# Side-chain swaps in a nanobody against a serine hydrolase domain-containing protein

The target was a serine hydrolase domain-containing protein from Betaproteobacteria.

Target sequence: MDTAAHSLELRQSGPRLLQGAAGDMEVIFDVPVRSPVGMAIVAHPQPLLGGHAMHKVPHLLARALCEAGWIVARPNFRGVGRSAGAHAAGIGETEDVLALREHLVDGYPSLRLGLLGFSFGAFVQARVARALAEGGTPAWRVCLAGMPAGEVAGQRHYDTPANVPDALVVHGESDERVPLASVFEWARPRAQPVVVVPGADHFFTGRLHILRALVLSHFAG

Starting nanobody, numbered sequentially along its chain: EVQLVESGGGLVQAGGSLRLFCAASGFTFSDASFAWLRQAPGKRREWVAYIHSAGVTFPADSVRDRFTISRDNAKNTVSLQMNSLKPEDTAIYFCAATEEEEPEDIRTEEAYDHWGQGTQVTVSS

All structures and binding outcomes described here were computed, and none was measured.

## I106→Q

The swap I106→Q, in the binder's CDR3, was predicted to weaken binding. I106 had made a backbone-to-backbone hydrogen bond with target L48, whereas the variant could not be placed reliably. Glutamine has the same backbone groups, so its polar side chain may simply have suited the neighboring leucine less well. The starting design remained the template.

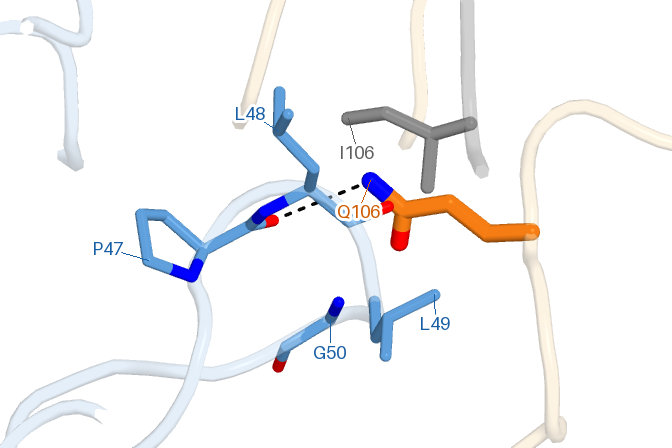
I106→Q near target L48 and L49, with the old side chain gray, the new one orange and target residues blue. The close-ups each come from a single predicted structure, whose polar contacts are dashed; only those that persist from model to model count as bonds in the text.

## F58→Y

With F58→Y in CDR2, predicted affinity was about the same. F58 had rested against target P47, G50 and V80. Tyrosine retains the aromatic ring, which may explain the tolerance, although the variant's position on the target was uncertain. The swap was not kept.

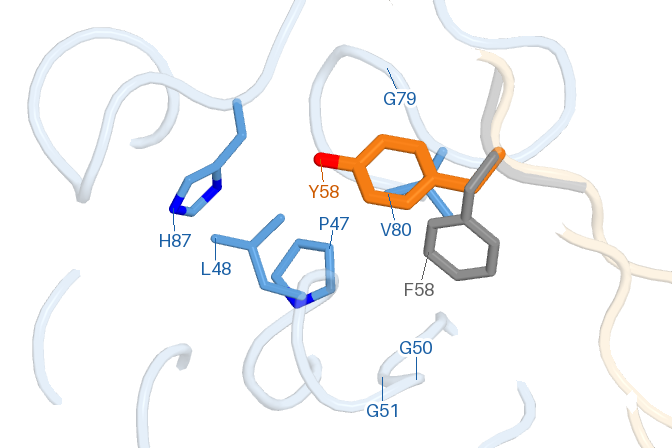
F58→Y beside target P47, G50, G51 and V80.

## R107→Q

Computed binding went up with R107→Q in CDR3. Both side chains lay against target L48, and binder framework residue R64 gained a contact with target A84. A neutral amide may have been easier to accommodate beside leucine than a positive charge. This variant became the template.

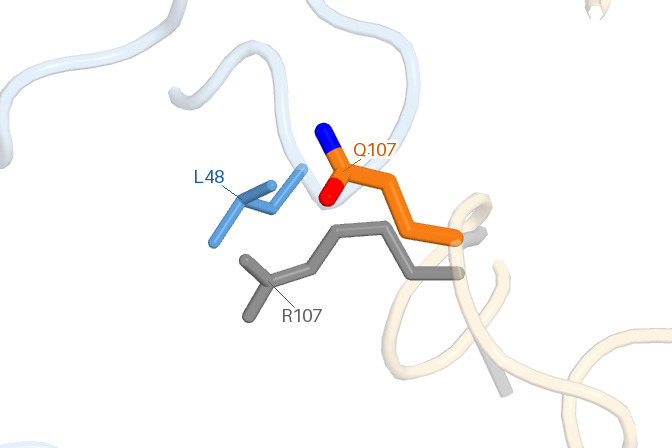
R107→Q next to target L48.

## S53→Y + F58→Y

The CDR2 variant S53→Y + F58→Y was predicted to bind far worse. S53 had made no consistent contact with the target, and no dependable binding arrangement emerged for the variant. Because F58→Y alone had been neutral in the starting design, the bulky ring at 53 was the likelier cause, though it was never tested separately. Both swaps were dropped.

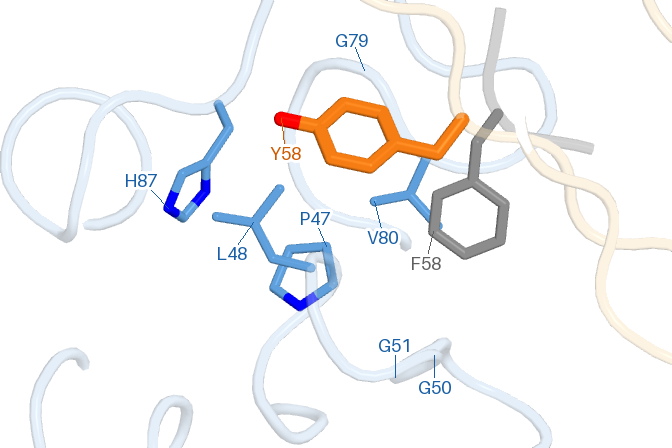
The F58→Y swap of this pair, near target P47, G50 and V80.

## Y50→F + E104→R

Combining Y50→F in CDR2 with E104→R in CDR3 was predicted to strengthen binding greatly. Either ring at 50 only grazed target G50. E104 had formed a hydrogen bond through its backbone to target R156, while R104 just brushed target L48 and L49. Binder P103 also gained packing against L49.

Such light contacts did not readily explain so large a gain. CDR3 may have settled more favorably, but neither swap could be credited alone. Both entered the template.

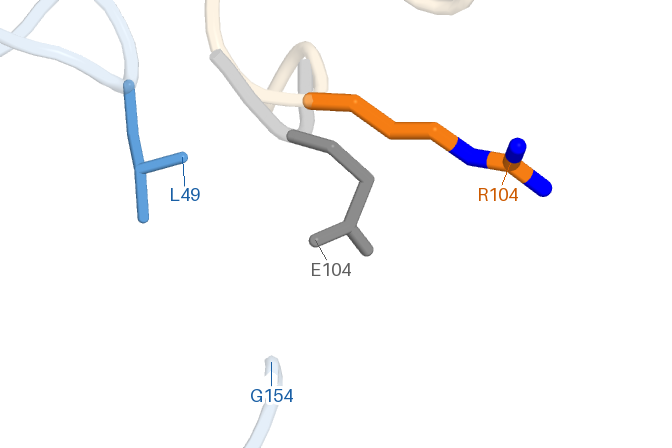
The E104→R swap of this pair, with target L49 and G154.

## F58→Y + I106→M

Predicted affinity was higher with F58→Y + I106→M. Y58 preserved the ring's packing against target P47, G50, G51 and V80 and added hydrogen bonds to the backbone of G50 and G51. Glycine leaves its backbone accessible, which suits a tyrosine hydroxyl. M106, hydrophobic like isoleucine but more flexible, kept both the backbone hydrogen bond and the packing with target L48.

Elsewhere, binder V56 gained contact with target V80, binder R64 shifted from target S83 and A84 toward G85 and A86, and binder E102 lost its packing against target R177. Since F58→Y alone had earlier been neutral, the gain may have depended on methionine or on the changed template. Both swaps were carried forward.

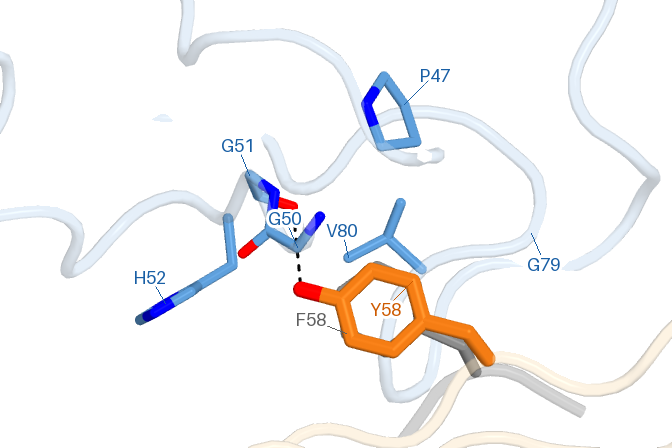
The F58→Y swap of this pair, among target P47, G50, G51 and V80.

## E102→G + R104→W

Computed binding went down sharply with E102→G + R104→W in CDR3. E102 had hydrogen-bonded to target H55 and leaned against F203, while R104 had hardly touched the target. The variant had no trustworthy placement. Glycine would remove those side-chain contacts and loosen the loop, and tryptophan might crowd it. The template was unchanged.

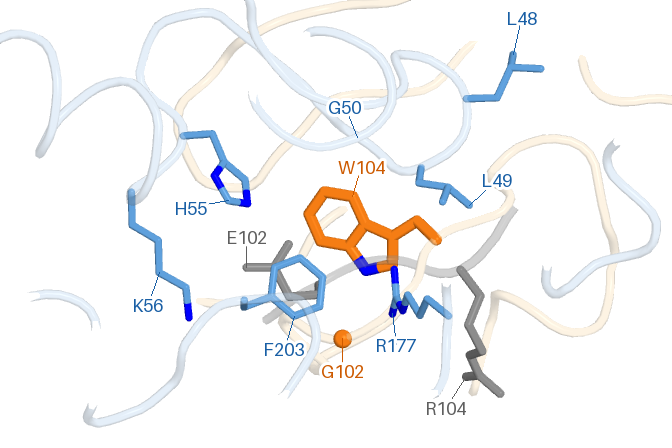
E102→G + R104→W laid onto the template's pose, near target L49, H55 and F203.

## Q107→M

On its own, Q107→M was expected to hurt binding badly. Q107 had packed against target L48, and methionine would seem a natural partner for leucine, yet the modelled complex became uncertain. The contacts did not explain this. With glutamine also favored over arginine, the position may have preferred a polar but uncharged group. Q107 stayed.

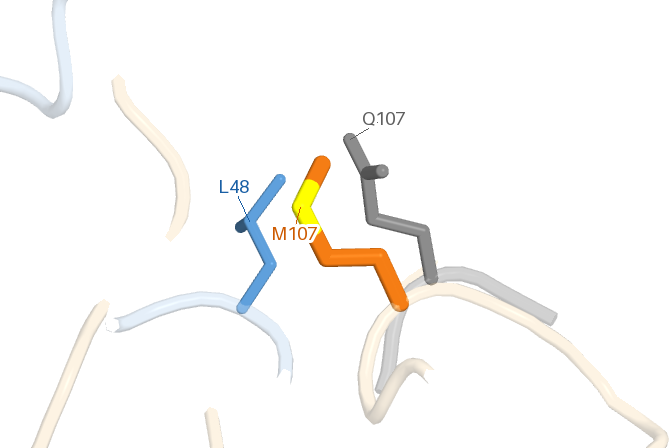
Q107→M laid onto the template's pose, beside target L48.

## R104→F + D105→T

The CDR3 variant R104→F + D105→T was predicted to bind much worse and was set aside. D105 had formed a salt bridge with target R156, which neutral threonine could not reproduce. That loss was a plausible cause, but the variant's contacts were unresolved and the new ring at 104 may have contributed.

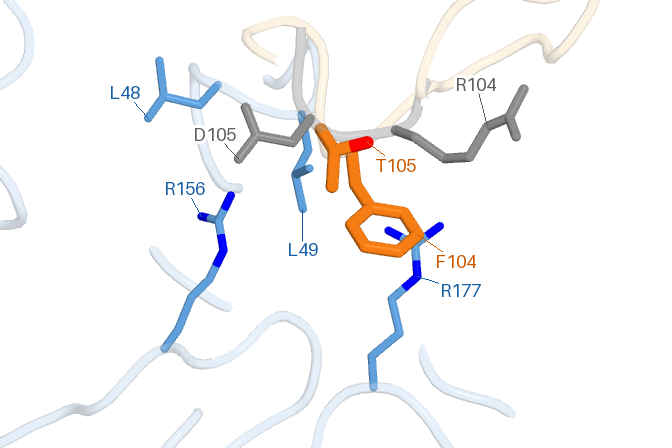
R104→F + D105→T overlaid on the template's pose, with target L48, L49 and R156.

## T57→N + Y58→K

In CDR2, T57→N + Y58→K was predicted to weaken binding severely. T57 had been hydrogen-bonded, backbone to backbone, to target G81, and Y58 had contacted both that loop and the one carrying P47. No convincing arrangement was found for the variant. Lysine probably replaced the flat ring poorly, and asparagine may have altered the local backbone shape. Neither swap was kept.

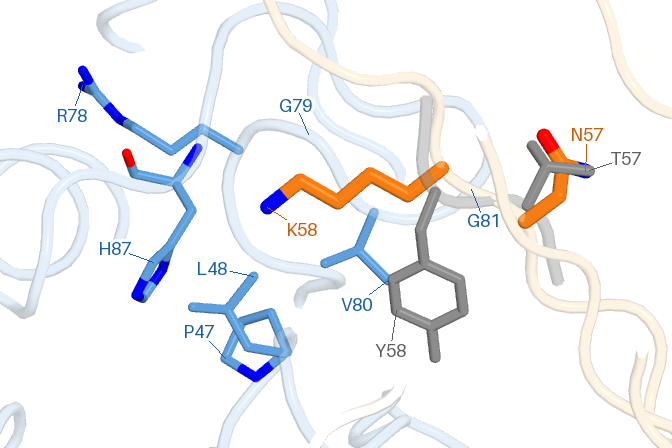
T57→N + Y58→K overlaid on the template's pose, near target P47, V80 and G81.

## E102→Y + P103→W

Predicted affinity was far lower for E102→Y + P103→W. In the template, E102 met target H55 and F203, and P103 lay against target L49. Two large rings may have overfilled this space or reshaped CDR3, although the variant's geometry was too uncertain to tell. The template was retained.

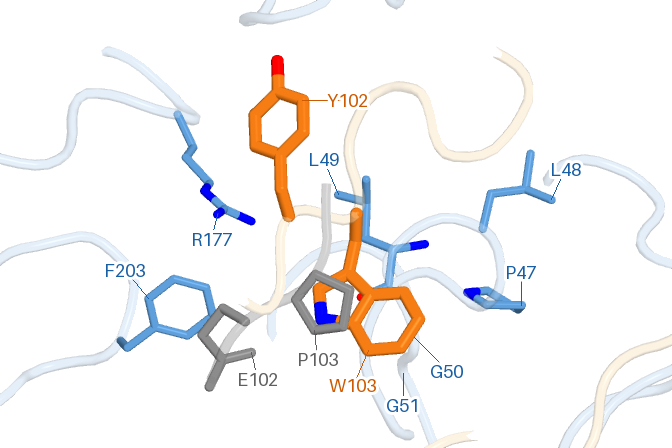
E102→Y + P103→W placed on the template's pose, with target L49, R177 and F203.

## T57→A + E102→I

Together, T57→A + E102→I were expected to hurt binding greatly. Alanine could in principle keep the backbone bond to target G81, but isoleucine's side chain could not hydrogen-bond to target H55. Without a reliable structure or separate swaps, the cause remained open. The pair was discarded.

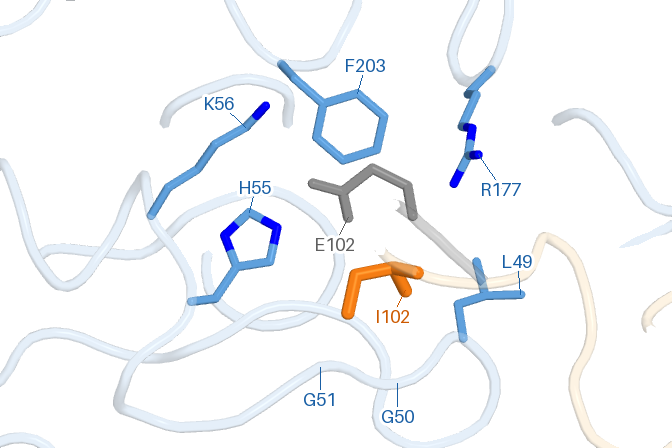
The E102→I swap of this pair, placed on the template's pose near target H55, K56 and F203.

## E102→V + P103→F

With E102→V + P103→F, computed binding went down steeply, and the binder's placement was unclear. Valine lacked a polar group for target H55, while phenylalanine gave up proline's backbone constraint beside target L49. Either loss could have outweighed the added hydrophobic surface, and the template stood.

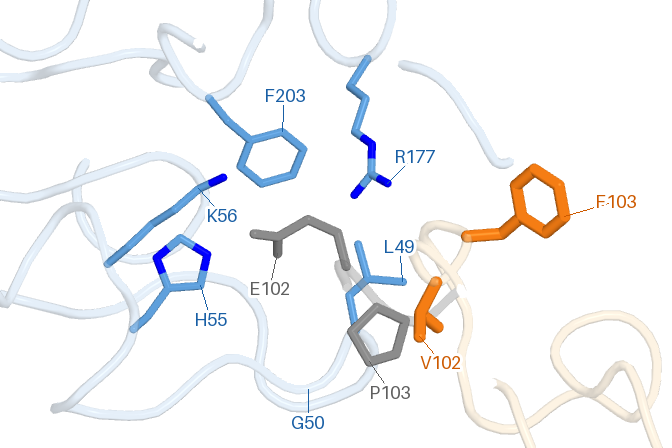
E102→V + P103→F laid onto the template's pose, near target L49, H55 and F203.

## P103→V + D105→H

The variant P103→V + D105→H was predicted to bind far worse. It removed the proline that touched target L49 and the negative charge paired with target R156. Its own contacts could not be established, but a looser loop and a missing salt bridge were reasonable explanations. It was not adopted.

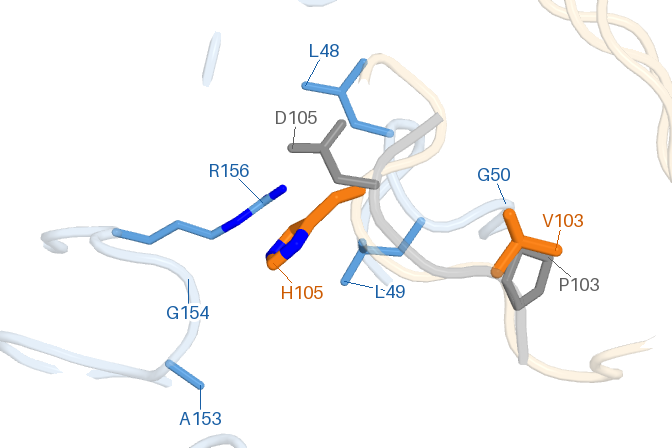
P103→V + D105→H laid onto the template's pose, near target L49 and R156.

## The resulting design

The best design carried Y50→F + F58→Y + E104→R + I106→M + R107→Q. It was predicted to bind far better than the start, and its interface was modelled with confidence.

Final sequence: EVQLVESGGGLVQAGGSLRLFCAASGFTFSDASFAWLRQAPGKRREWVAFIHSAGVTYPADSVRDRFTISRDNAKNTVSLQMNSLKPEDTAIYFCAATEEEEPRDMQTEEAYDHWGQGTQVTVSS

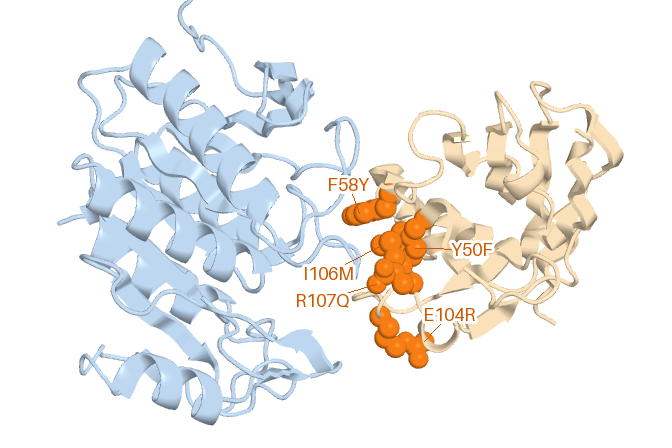
The whole final complex, with the target pale blue, the binder pale orange and side chains that differ from the start as orange spheres.

## What this target wants from a binder

The predictions favored a binder that gripped the target's loops with both CDR2 and CDR3. In CDR2, this meant an aromatic ring at 58, with tyrosine able to bond to the backbone of target G50 and G51. Binder T57 paired with the backbone of target G81, and binder H52 and V56 packed against the target's own H52. Framework residues W47, D61 and R64 added contacts at target L48, G85 and A86.

In CDR3, target L48 and L49 were met by proline at 103, a hydrophobic residue at 106 and glutamine at 107. Acidic side chains supplied the polar contacts: binder E101 with target K56, E102 with H55, and D105 with R156. Binder F50 and R104 were favored as a pair despite their light contacts.

The predictions argued against glutamine at 106 and against methionine or arginine at 107. They also disfavored every variant that replaced S53, T57, E102, P103 or D105, put lysine at 58, or put an aromatic ring at 104, although all of that evidence came from paired swaps.